# Fitting a minibinder to a plasmid stabilization protein

A site that mixes hydrocarbon with charge poses a chemical problem: a binder has to cover nonpolar side chains without leaving nearby charges buried and unpaired. Our target, a plasmid stabilization protein from Verrucomicrobiaceae, offers such a surface, mostly helical, with leucine and isoleucine set among arginine, lysine and glutamate.

Target sequence: MTVHVLRSAHEDILKAARFYEKQEKGLGERVIAFLETEVMKLGETAGIHPVHRGFYRAVVQGAFPYYLIYYTVDSKGVHVRAILDHRRNPSKIRRRLRDV

The starting design is a helical minibinder of 73 residues: MKSLKSASFKEFVALVTKLFRKWVRTFSEIGSVSEEEEEELEEEMDRKLDKLYEAFEKGSEDLAAVFREELEQ

Folding the sequences together gives this model.
């Protein structure tokens, strides 16, 4: 299944990369590569995750196990709408999902 | 259309990674930045991402050219 990544989700990836690069040089690029891999896996696993507030929600496992990938599925494929750190305040997550 | 070609998406992510490397390099060249300078650099990166993404959505045949003209200058 084809994976589309919305601008908002690309911005989320860059925010994650900036956050980790400040902790250790080189971590930003590793987070980008990691999240790209997890997003591309949705082409095979789309639709198997629980639905939260109108979006499928995938809980990321692995090297950076702090992210939730929110996506939708239609006739054109998988649409990744947000990639959010699940340690954030839930009200901030709800506000962000209203806009996507 | 834009995501129907996984190679096209991988090219886009490669350019996003290069944009991020430019941001990191700018920090290294300055040595230290104030909070205001950091915010300005982040906003600049976000604006460049917007332009790259707009070209990607339009189905631009040469995202690398867009990157060179808008994002590396």
């Amino acid at each position: 299944m084809t994976v589309h990544v919305l601008r908002s989700a690309h911005e989320d990836i860059l925010k994650a990369a900036r956050f980790y690069e400040k902790q250790e040089k080189g971590l930003g690029e590793r987070v980008i590569a990691f999240l790209e891999t997890e997003v591309m896996k949705l082409g095979e696993t789309a639709g198997i995750h629980p639905v939260h507030r109108g979006f499928y929600r995938a809980v990321v496992q692995g090297a950076f196990p702090y992210y939730l990938i929110y996506y939708t599925v239609d006739s054109k494929g998988v649409h990744v709408r947000a990639i959010l750190d699940h340690r954030r305040n839930p009200s901030k997550i709800r506000r962000r999902l209203r806009d996507v | 259309m834009k995501s129907l070609k996984s190679a096209s998406f991988k090219e886009f992510v490669a350019l996003v990674t290069k944009l991020f490397r430019k941001w990191v390099r700018t920090f290294s060249e300055i040595g230290s930045v104030s909070e205001e300078e950091e915010e300005e650099l982040e906003e600049e990166m976000d604006r460049k991402l917007d332009k790259l993404y707009e070209a990607f959505e339009k189905g631009s045949e040469d995202l690398a050219a867009v990157f060179r003209e808008e994002l590396e200058q």

Every structure here is a computed model, and every binding outcome is a prediction rather than a measurement.

The binder's first helix lays Phe9, Val13 and Phe20 against the target, while its second brings acidic side chains to target Arg7, Arg18 and Lys22. Each variant is made from and compared with the working design, the best so far. Substitutions always refer to the binder.

## Lys10Ala and Glu38Asp

For Lys10Ala with Glu38Asp, the computation gives much weaker binding, with no reliable placement on the target. Lys10, in the first helix, has no lasting contact to lose, whereas Glu38, in the second, forms a salt bridge with target Lys22. Aspartate keeps the charge but is one carbon shorter and may fall short, though the pair cannot be judged separately.

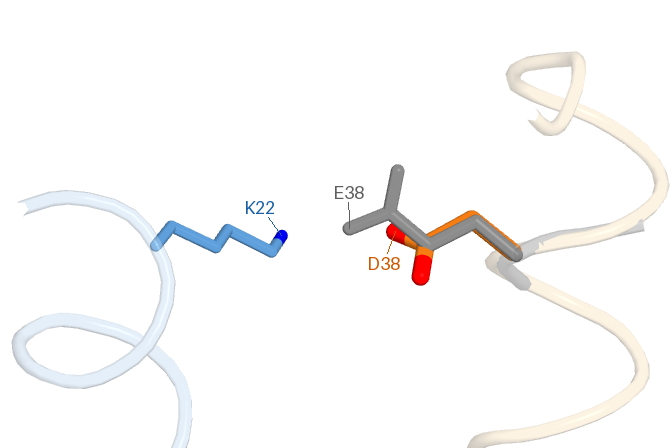
Glu38Asp near target Lys22, with the variant overlaid on the earlier pose; in the close-ups, old side chains are gray, new ones orange and target residues blue. These views use one predicted model apiece and draw its polar contacts as dashes; the description keeps to bonds found in a majority of the models.

## Ser3Gly and Phe20Ser

Once Ser3Gly and Phe20Ser are made, binding is expected to decrease sharply, and the complex becomes uncertain. Ser3, in a loop, only grazes target Thr2. Phe20 lies across target Leu14, Ala17, Arg18, Glu21, Gly28, Glu29 and Ile32. A small, polar serine cannot cover that patch, making it the likelier cause.

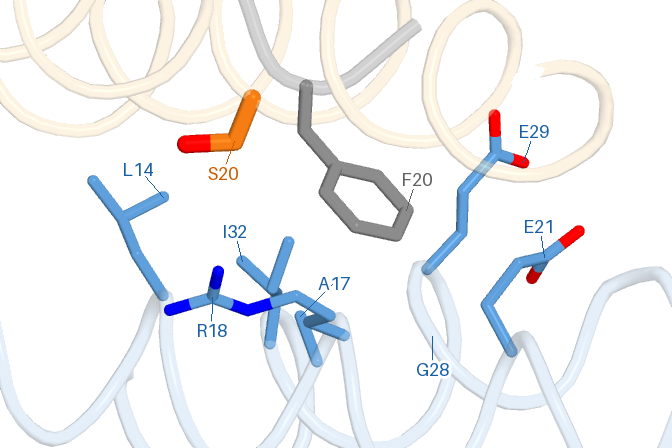
Phe20Ser with target Leu14, Ala17, Arg18, Glu21, Gly28, Glu29 and Ile32.

## Val13Leu and Phe56Arg

Predicted binding after Val13Leu and Phe56Arg is better than that of the working design. Val13 rests against target Glu36 alone; the longer leucine also reaches nonpolar Ile13 and Ile32. Nearby, binder Phe9 gains target His10, Ile13 and Glu36. In the second helix, Phe56 has no steady contact and Arg56 only brushes target Val5. Fuller packing plausibly explains the gain, although neither substitution is tested alone. Both are carried forward.

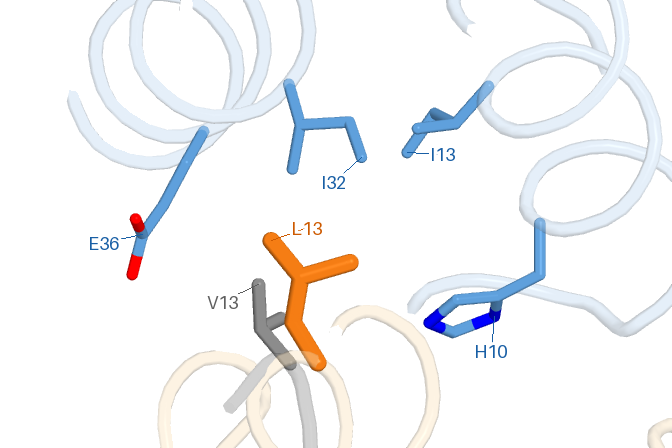
Val13Leu with target His10, Ile13, Ile32 and Glu36.

## Phe12Trp and Glu42Arg

The modelled outcome of Phe12Trp with Glu42Arg is a large loss of engagement, leaving no dependable pose. Phe12 sits against target His10, where tryptophan would need more room. Glu42 forms salt bridges with target Arg18 and Lys22, so arginine would probably turn attraction into repulsion.

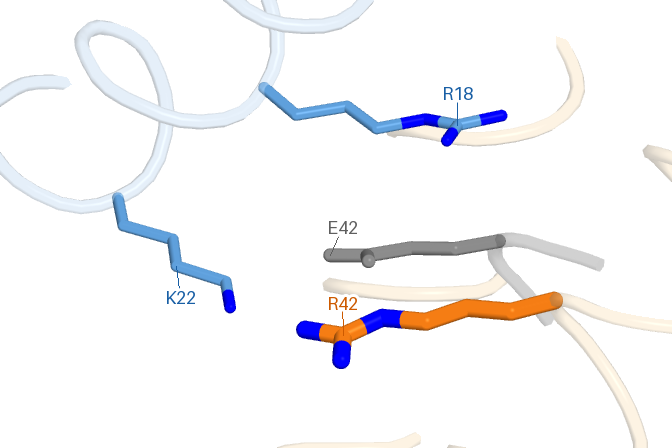
Glu42Arg with target Arg18 and Lys22.

## Leu49Phe and Tyr53Gly

In a word, the prediction for Leu49Phe with Tyr53Gly is worse, and by far; no convincing complex emerges. Both sit in the second helix. Leu49 contacts target His10 and Glu11, while Tyr53 lies against Leu6, Arg7 and His10 and hydrogen-bonds to the Val5 backbone. Phenylalanine may crowd the surface, and glycine both removes a side chain and tends to destabilize helices.

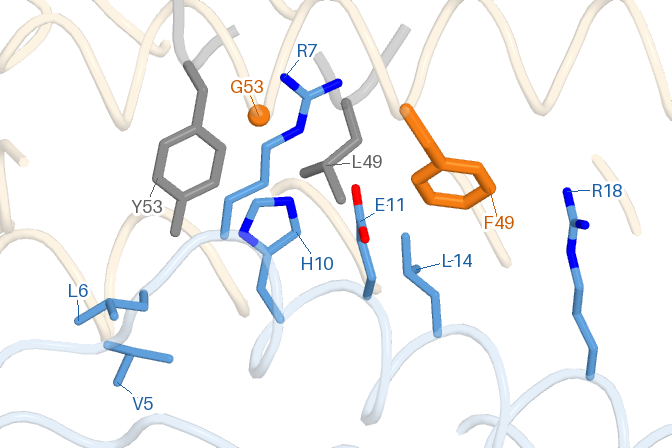
Leu49Phe and Tyr53Gly with target Val5, Leu6, Arg7, His10, Glu11, Leu14 and Arg18.

## Phe12Met and Phe20Leu

With Phe12Met and Phe20Leu introduced, predicted affinity falls steeply, and the binder's position is unresolved. The pair removes the ring against target His10 and the ring spanning Ala17, Gly28 and Ile32. Both replacements are nonpolar, which suggests that size or flat shape matters at one or both positions.

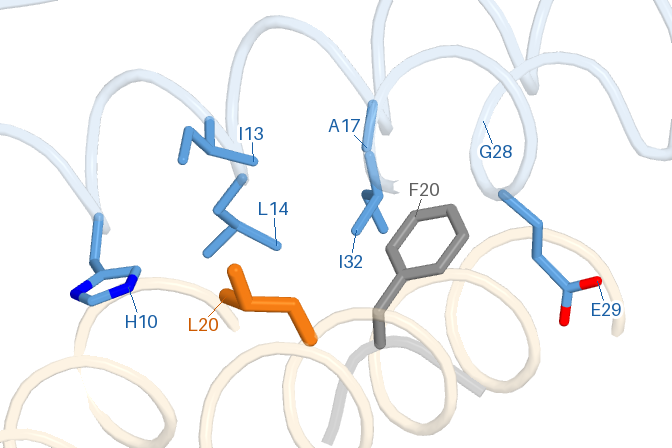
Phe20Leu with target His10, Ile13, Leu14, Ala17, Gly28, Glu29 and Ile32.

## Arg21Tyr and Glu38Asp

Computed binding is far weaker for Arg21Tyr with Glu38Asp, and no trustworthy pose is found. Arg21, in the first helix, pairs with target Glu29, a salt bridge that neutral tyrosine cannot make. Shortening Glu38 may also disturb its bridge to target Lys22, so charge pairing could suffer on both helices.

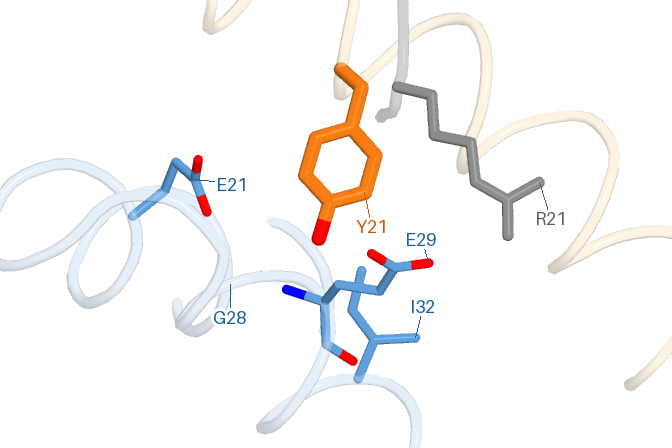
Arg21Tyr with target Glu21, Gly28, Glu29 and Ile32.

## Leu13Tyr and Glu38Asp

Once Leu13Tyr joins Glu38Asp, binding is expected to drop greatly, with the docking left in doubt. Leu13 fits against target Ile13, Ile32 and Glu36, where a rigid ring with a hydroxyl may be hard to accommodate. The shorter acid facing target Lys22 could equally be responsible.

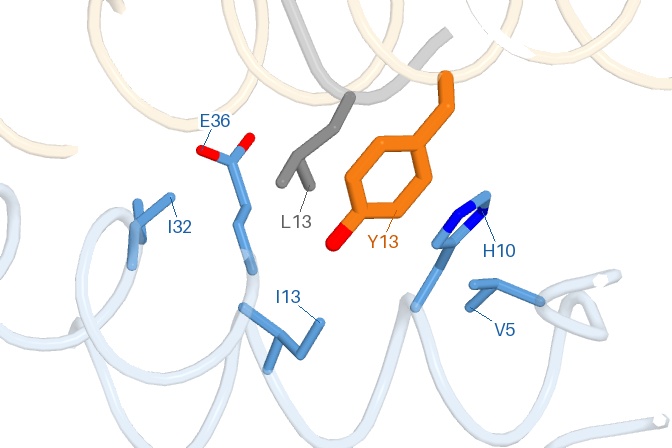
Leu13Tyr with target Val5, His10, Ile13, Ile32 and Glu36.

## Val24Asp and Glu38Lys

Modelled binding after Val24Asp and Glu38Lys is much worse than the working design's, without a settled pose. Val24, in the first helix, touches target Glu21, and Glu38 pairs with target Lys22. Each substitution would bring like charges together, a plausible reason for the loss.

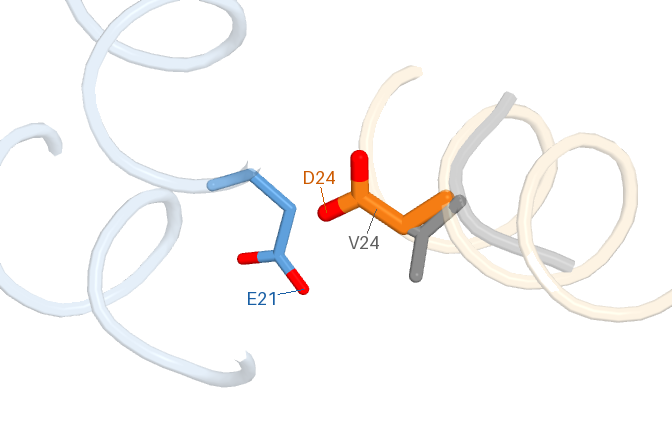
Val24Asp near target Glu21, with the variant overlaid on the earlier pose.

## Phe9Met and Arg21Gln

The predicted outcome of Phe9Met with Arg21Gln is a loss of engagement. Phe9 nestles among target Val5, His10, Ile13, Glu36, Val39 and Met40; methionine instead touches Thr2 and His4. Gln21 still meets target Glu29 but forms no salt bridge. Binder Leu13 also loses target Ile32, and binder Trp23 loses Glu21. Poorer packing and the missing charge may both contribute.

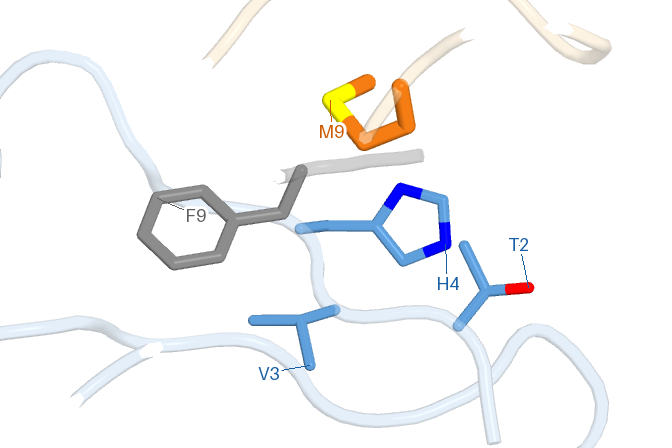
Phe9Met with target Thr2, Val3 and His4, with the old binder overlaid on the new pose.

## Glu38Gln and Asp46Tyr

The short verdict on Glu38Gln with Asp46Tyr is far worse predicted binding, with no credible placement. Glu38 pairs with target Lys22, and Asp46 with target Arg18. Glutamine keeps the length without the charge, while tyrosine swaps charge for bulk. The second helix probably needs acidic groups facing this basic patch.

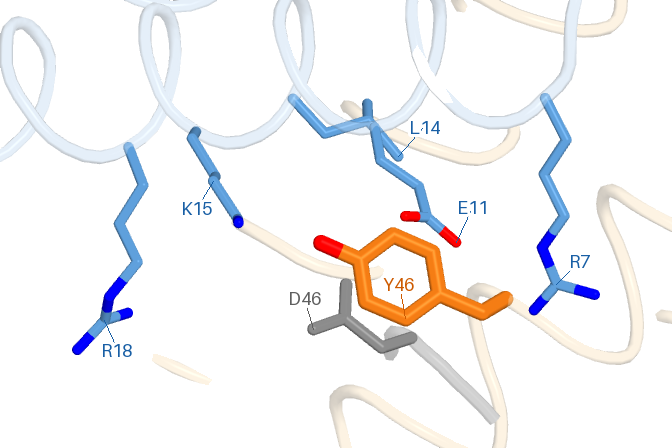
Asp46Tyr with target Arg7, Glu11, Leu14, Lys15 and Arg18.

## Glu38Ser and Glu42Ala

With Glu38Ser and Glu42Ala introduced, computed affinity falls sharply, and the pose is again uncertain. The glutamates bridge to target Lys22 and, for Glu42, to Arg18 as well. Small neutral replacements add neither bulk nor repulsion, so losing the attraction appears sufficient to do harm.

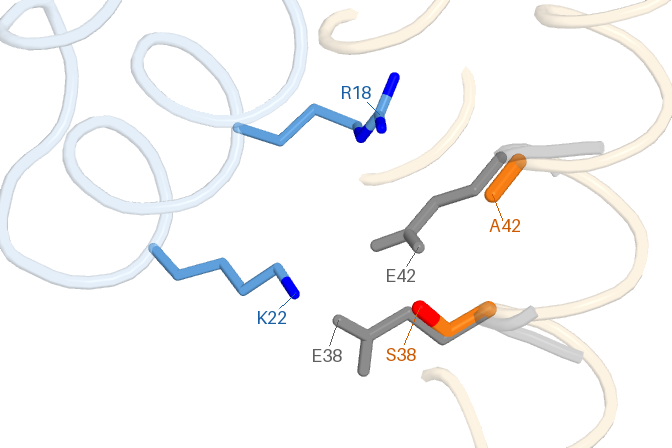
Glu42Ala and Glu38Ser near target Arg18 and Lys22, with the variant overlaid on the earlier pose.

## Ser28Glu and Tyr53Leu

For Ser28Glu with Tyr53Leu, the computation gives much tighter binding. Position 28, in the first helix, has no steady target contact before or after. Leu53 gives up tyrosine's hydrogen bond to the target Val5 backbone and lies against Arg7 and Glu11.

The interface also rearranges. Binder Phe12 gains target Leu14, and binder Trp23 leaves Arg18, hydrogen-bonds to Glu21 and rests on Lys25. Binder Phe20 loses target Leu14 and Glu29. Unlike glycine, leucine supplies packing surface and favors a helix, and it may let the binder seat differently from tyrosine. Glu28 could contribute too, and both are carried forward.

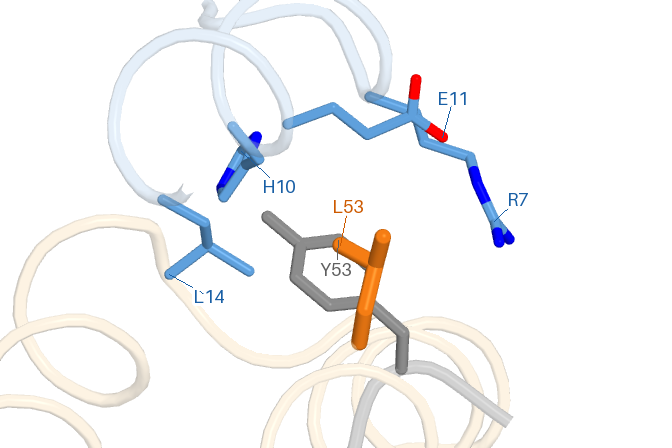
Tyr53Leu with target Arg7, His10, Glu11 and Leu14, with the old binder overlaid on the new pose.

## Val16Trp and Phe27Ile

Once Val16Trp and Phe27Ile are made in the first helix, binding is expected to decrease markedly. Trp16 touches target Leu14 just as valine does, while Ile27 loses phenylalanine's contact with target Lys25. Binder Phe12 loses target Leu14, Leu13 loses target Ile13, and Trp23 loses its hydrogen bond to target Glu21. The larger ring may displace the helix, and new contacts, including a bridge from binder Glu28 to target Lys25, do not compensate.

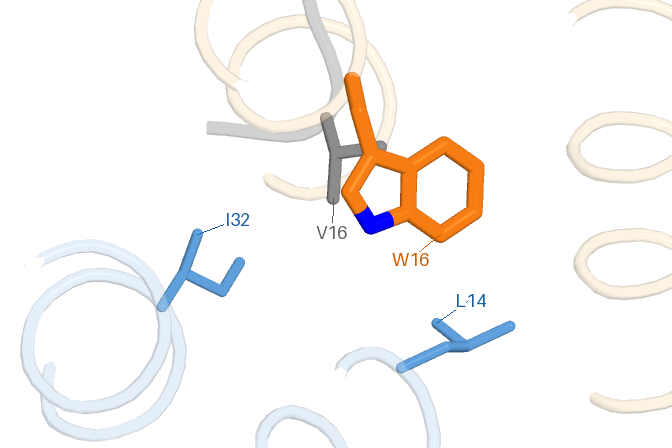
Val16Trp with target Leu14 and Ile32.

## Val24Asp and Phe67Leu

Predicted binding after Val24Asp and Phe67Leu is far worse than the working design's. Asp24 keeps valine's contact with target Lys25 but sits near the like charge of target Glu21. Binder Trp23 loses its hold on both, and Leu13 loses target Ile13. Position 67, in the third helix, stays clear of the target, so repulsion at 24 is the more direct explanation, though an effect on the fold remains possible.

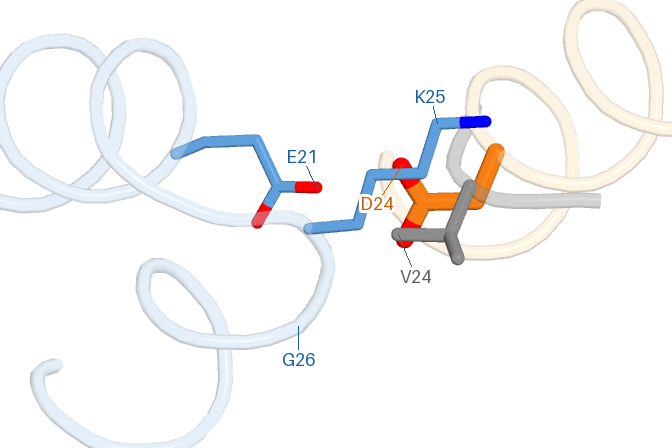
Val24Asp with target Glu21, Lys25 and Gly26.

## Val16Ala and Val24Asp

The computed outcome of Val16Ala with Val24Asp is a loss of engagement. Valine at 16 packs against target Leu14, whereas alanine only skims Leu14 and Ile32. Asp24 approaches target Glu21 and Glu29. Binder Trp23 loses its Glu21 hydrogen bond and, like Phe27, its contact with target Lys25, although binder Glu28 gains a bridge there. The contacts do not explain why this loss is milder than the previous one.

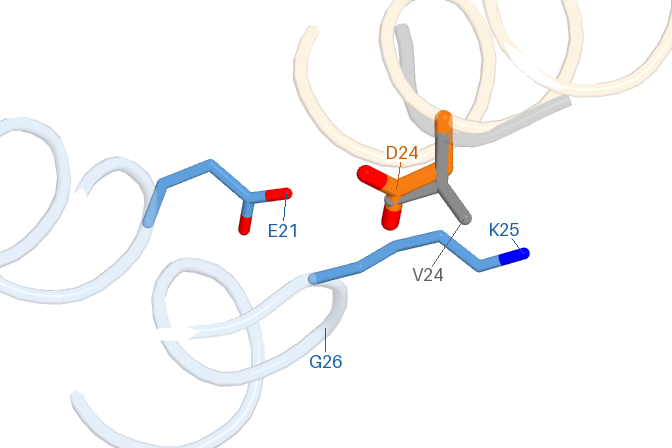
Val24Asp with target Glu21, Lys25 and Gly26.

## Thr17Lys and Glu57Lys

Summed up briefly, Thr17Lys with Glu57Lys is predicted to be much worse. Lys17 keeps threonine's contact with target Glu29, adds Ile32 and forms a salt bridge with Glu36. In the second helix, however, Glu57 lightly touches target Arg7, and lysine puts a positive charge against it. That repulsion may outweigh the new bridge, or Lys17 may carry its own cost.

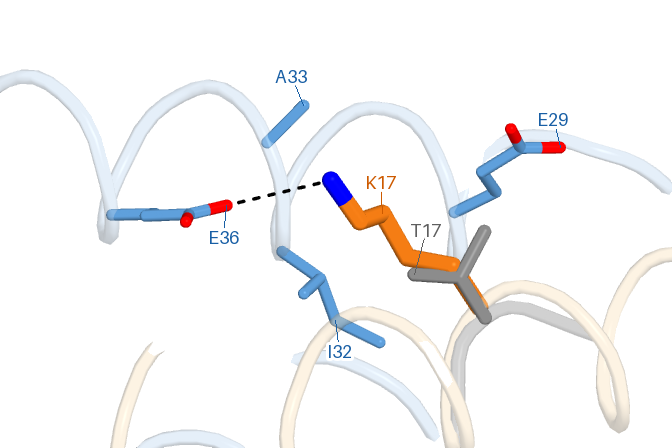
Thr17Lys with target Glu29, Ile32, Ala33 and Glu36.

## Val24Asp and Asp46Glu

With Val24Asp and Asp46Glu introduced, modelled affinity falls a long way. Glu46 preserves the bridge to target Arg18 and adds packing there, and binder Glu42 gains a bridge to Lys22. Asp24 again lies near target Glu21, however, and binder Trp23 again loses its hydrogen bond. Binder Leu13 and Phe20 also lose target Ile13 and Gly28, respectively. The recurring pattern points to Asp24, although it is never tested alone.

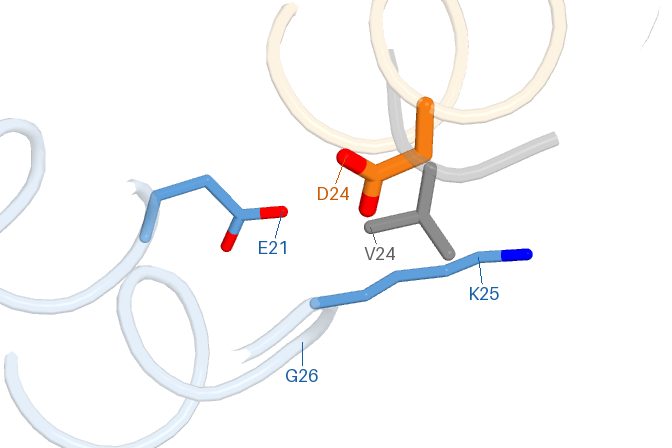
Val24Asp with target Glu21, Lys25 and Gly26.

## What this target wants from a binder

The best design carries Val13Leu, Ser28Glu, Tyr53Leu and Phe56Arg. Its interface is modelled with confidence, and it is predicted to bind far better than the starting design.

Its sequence: MKSLKSASFKEFLALVTKLFRKWVRTFEEIGSVSEEEEEELEEEMDRKLDKLLEAREKGSEDLAAVFREELEQ

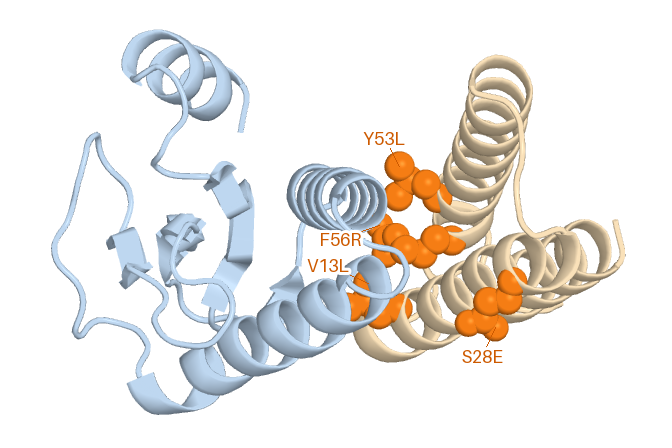
The whole final complex, with the target pale blue, the binder pale orange and side chains that differ from the start as orange spheres.

Because substitutions come in pairs, preferences at single positions are inferences. Along the binder's first helix, the predictions favor aromatic rings at 9, 12 and 20: Phe9 among target Val5, Ile13, Val39 and Met40, Phe12 against His10 and Leu14, and Phe20 over Ala17, Gly28 and Ile32. Between them they favor medium aliphatic side chains, with Leu13 reaching target Ile13 and Ile32 and Val16 meeting Leu14. Binder Trp23, Val24 and Phe27 cover target Lys25, with Trp23 also hydrogen-bonding to Glu21.

Around this packing, the predictions favor complementary charge. Binder Arg21 pairs with target Glu29, and the acids at 38, 42 and 46 face the basic patch. In the final model, Glu38 bridges to target Lys25, Glu42 lies against Arg18 and Lys22, and Asp46 bridges to Arg18. Further along, they favor leucine at 49, against target Leu14 and Arg18, and at 53, against Arg7 and Glu11.

The predictions weigh against aspartate at 24, positive charge at 38, 42 or 57, and shortening or neutralizing Glu38. They also disfavor giving up the rings at 9 and 20, large aromatics at 13 and 16, and glycine at 53. Overall they favor side chains sized to the surface, and an added salt bridge does not ensure better predicted binding when packing or charge matching suffers elsewhere.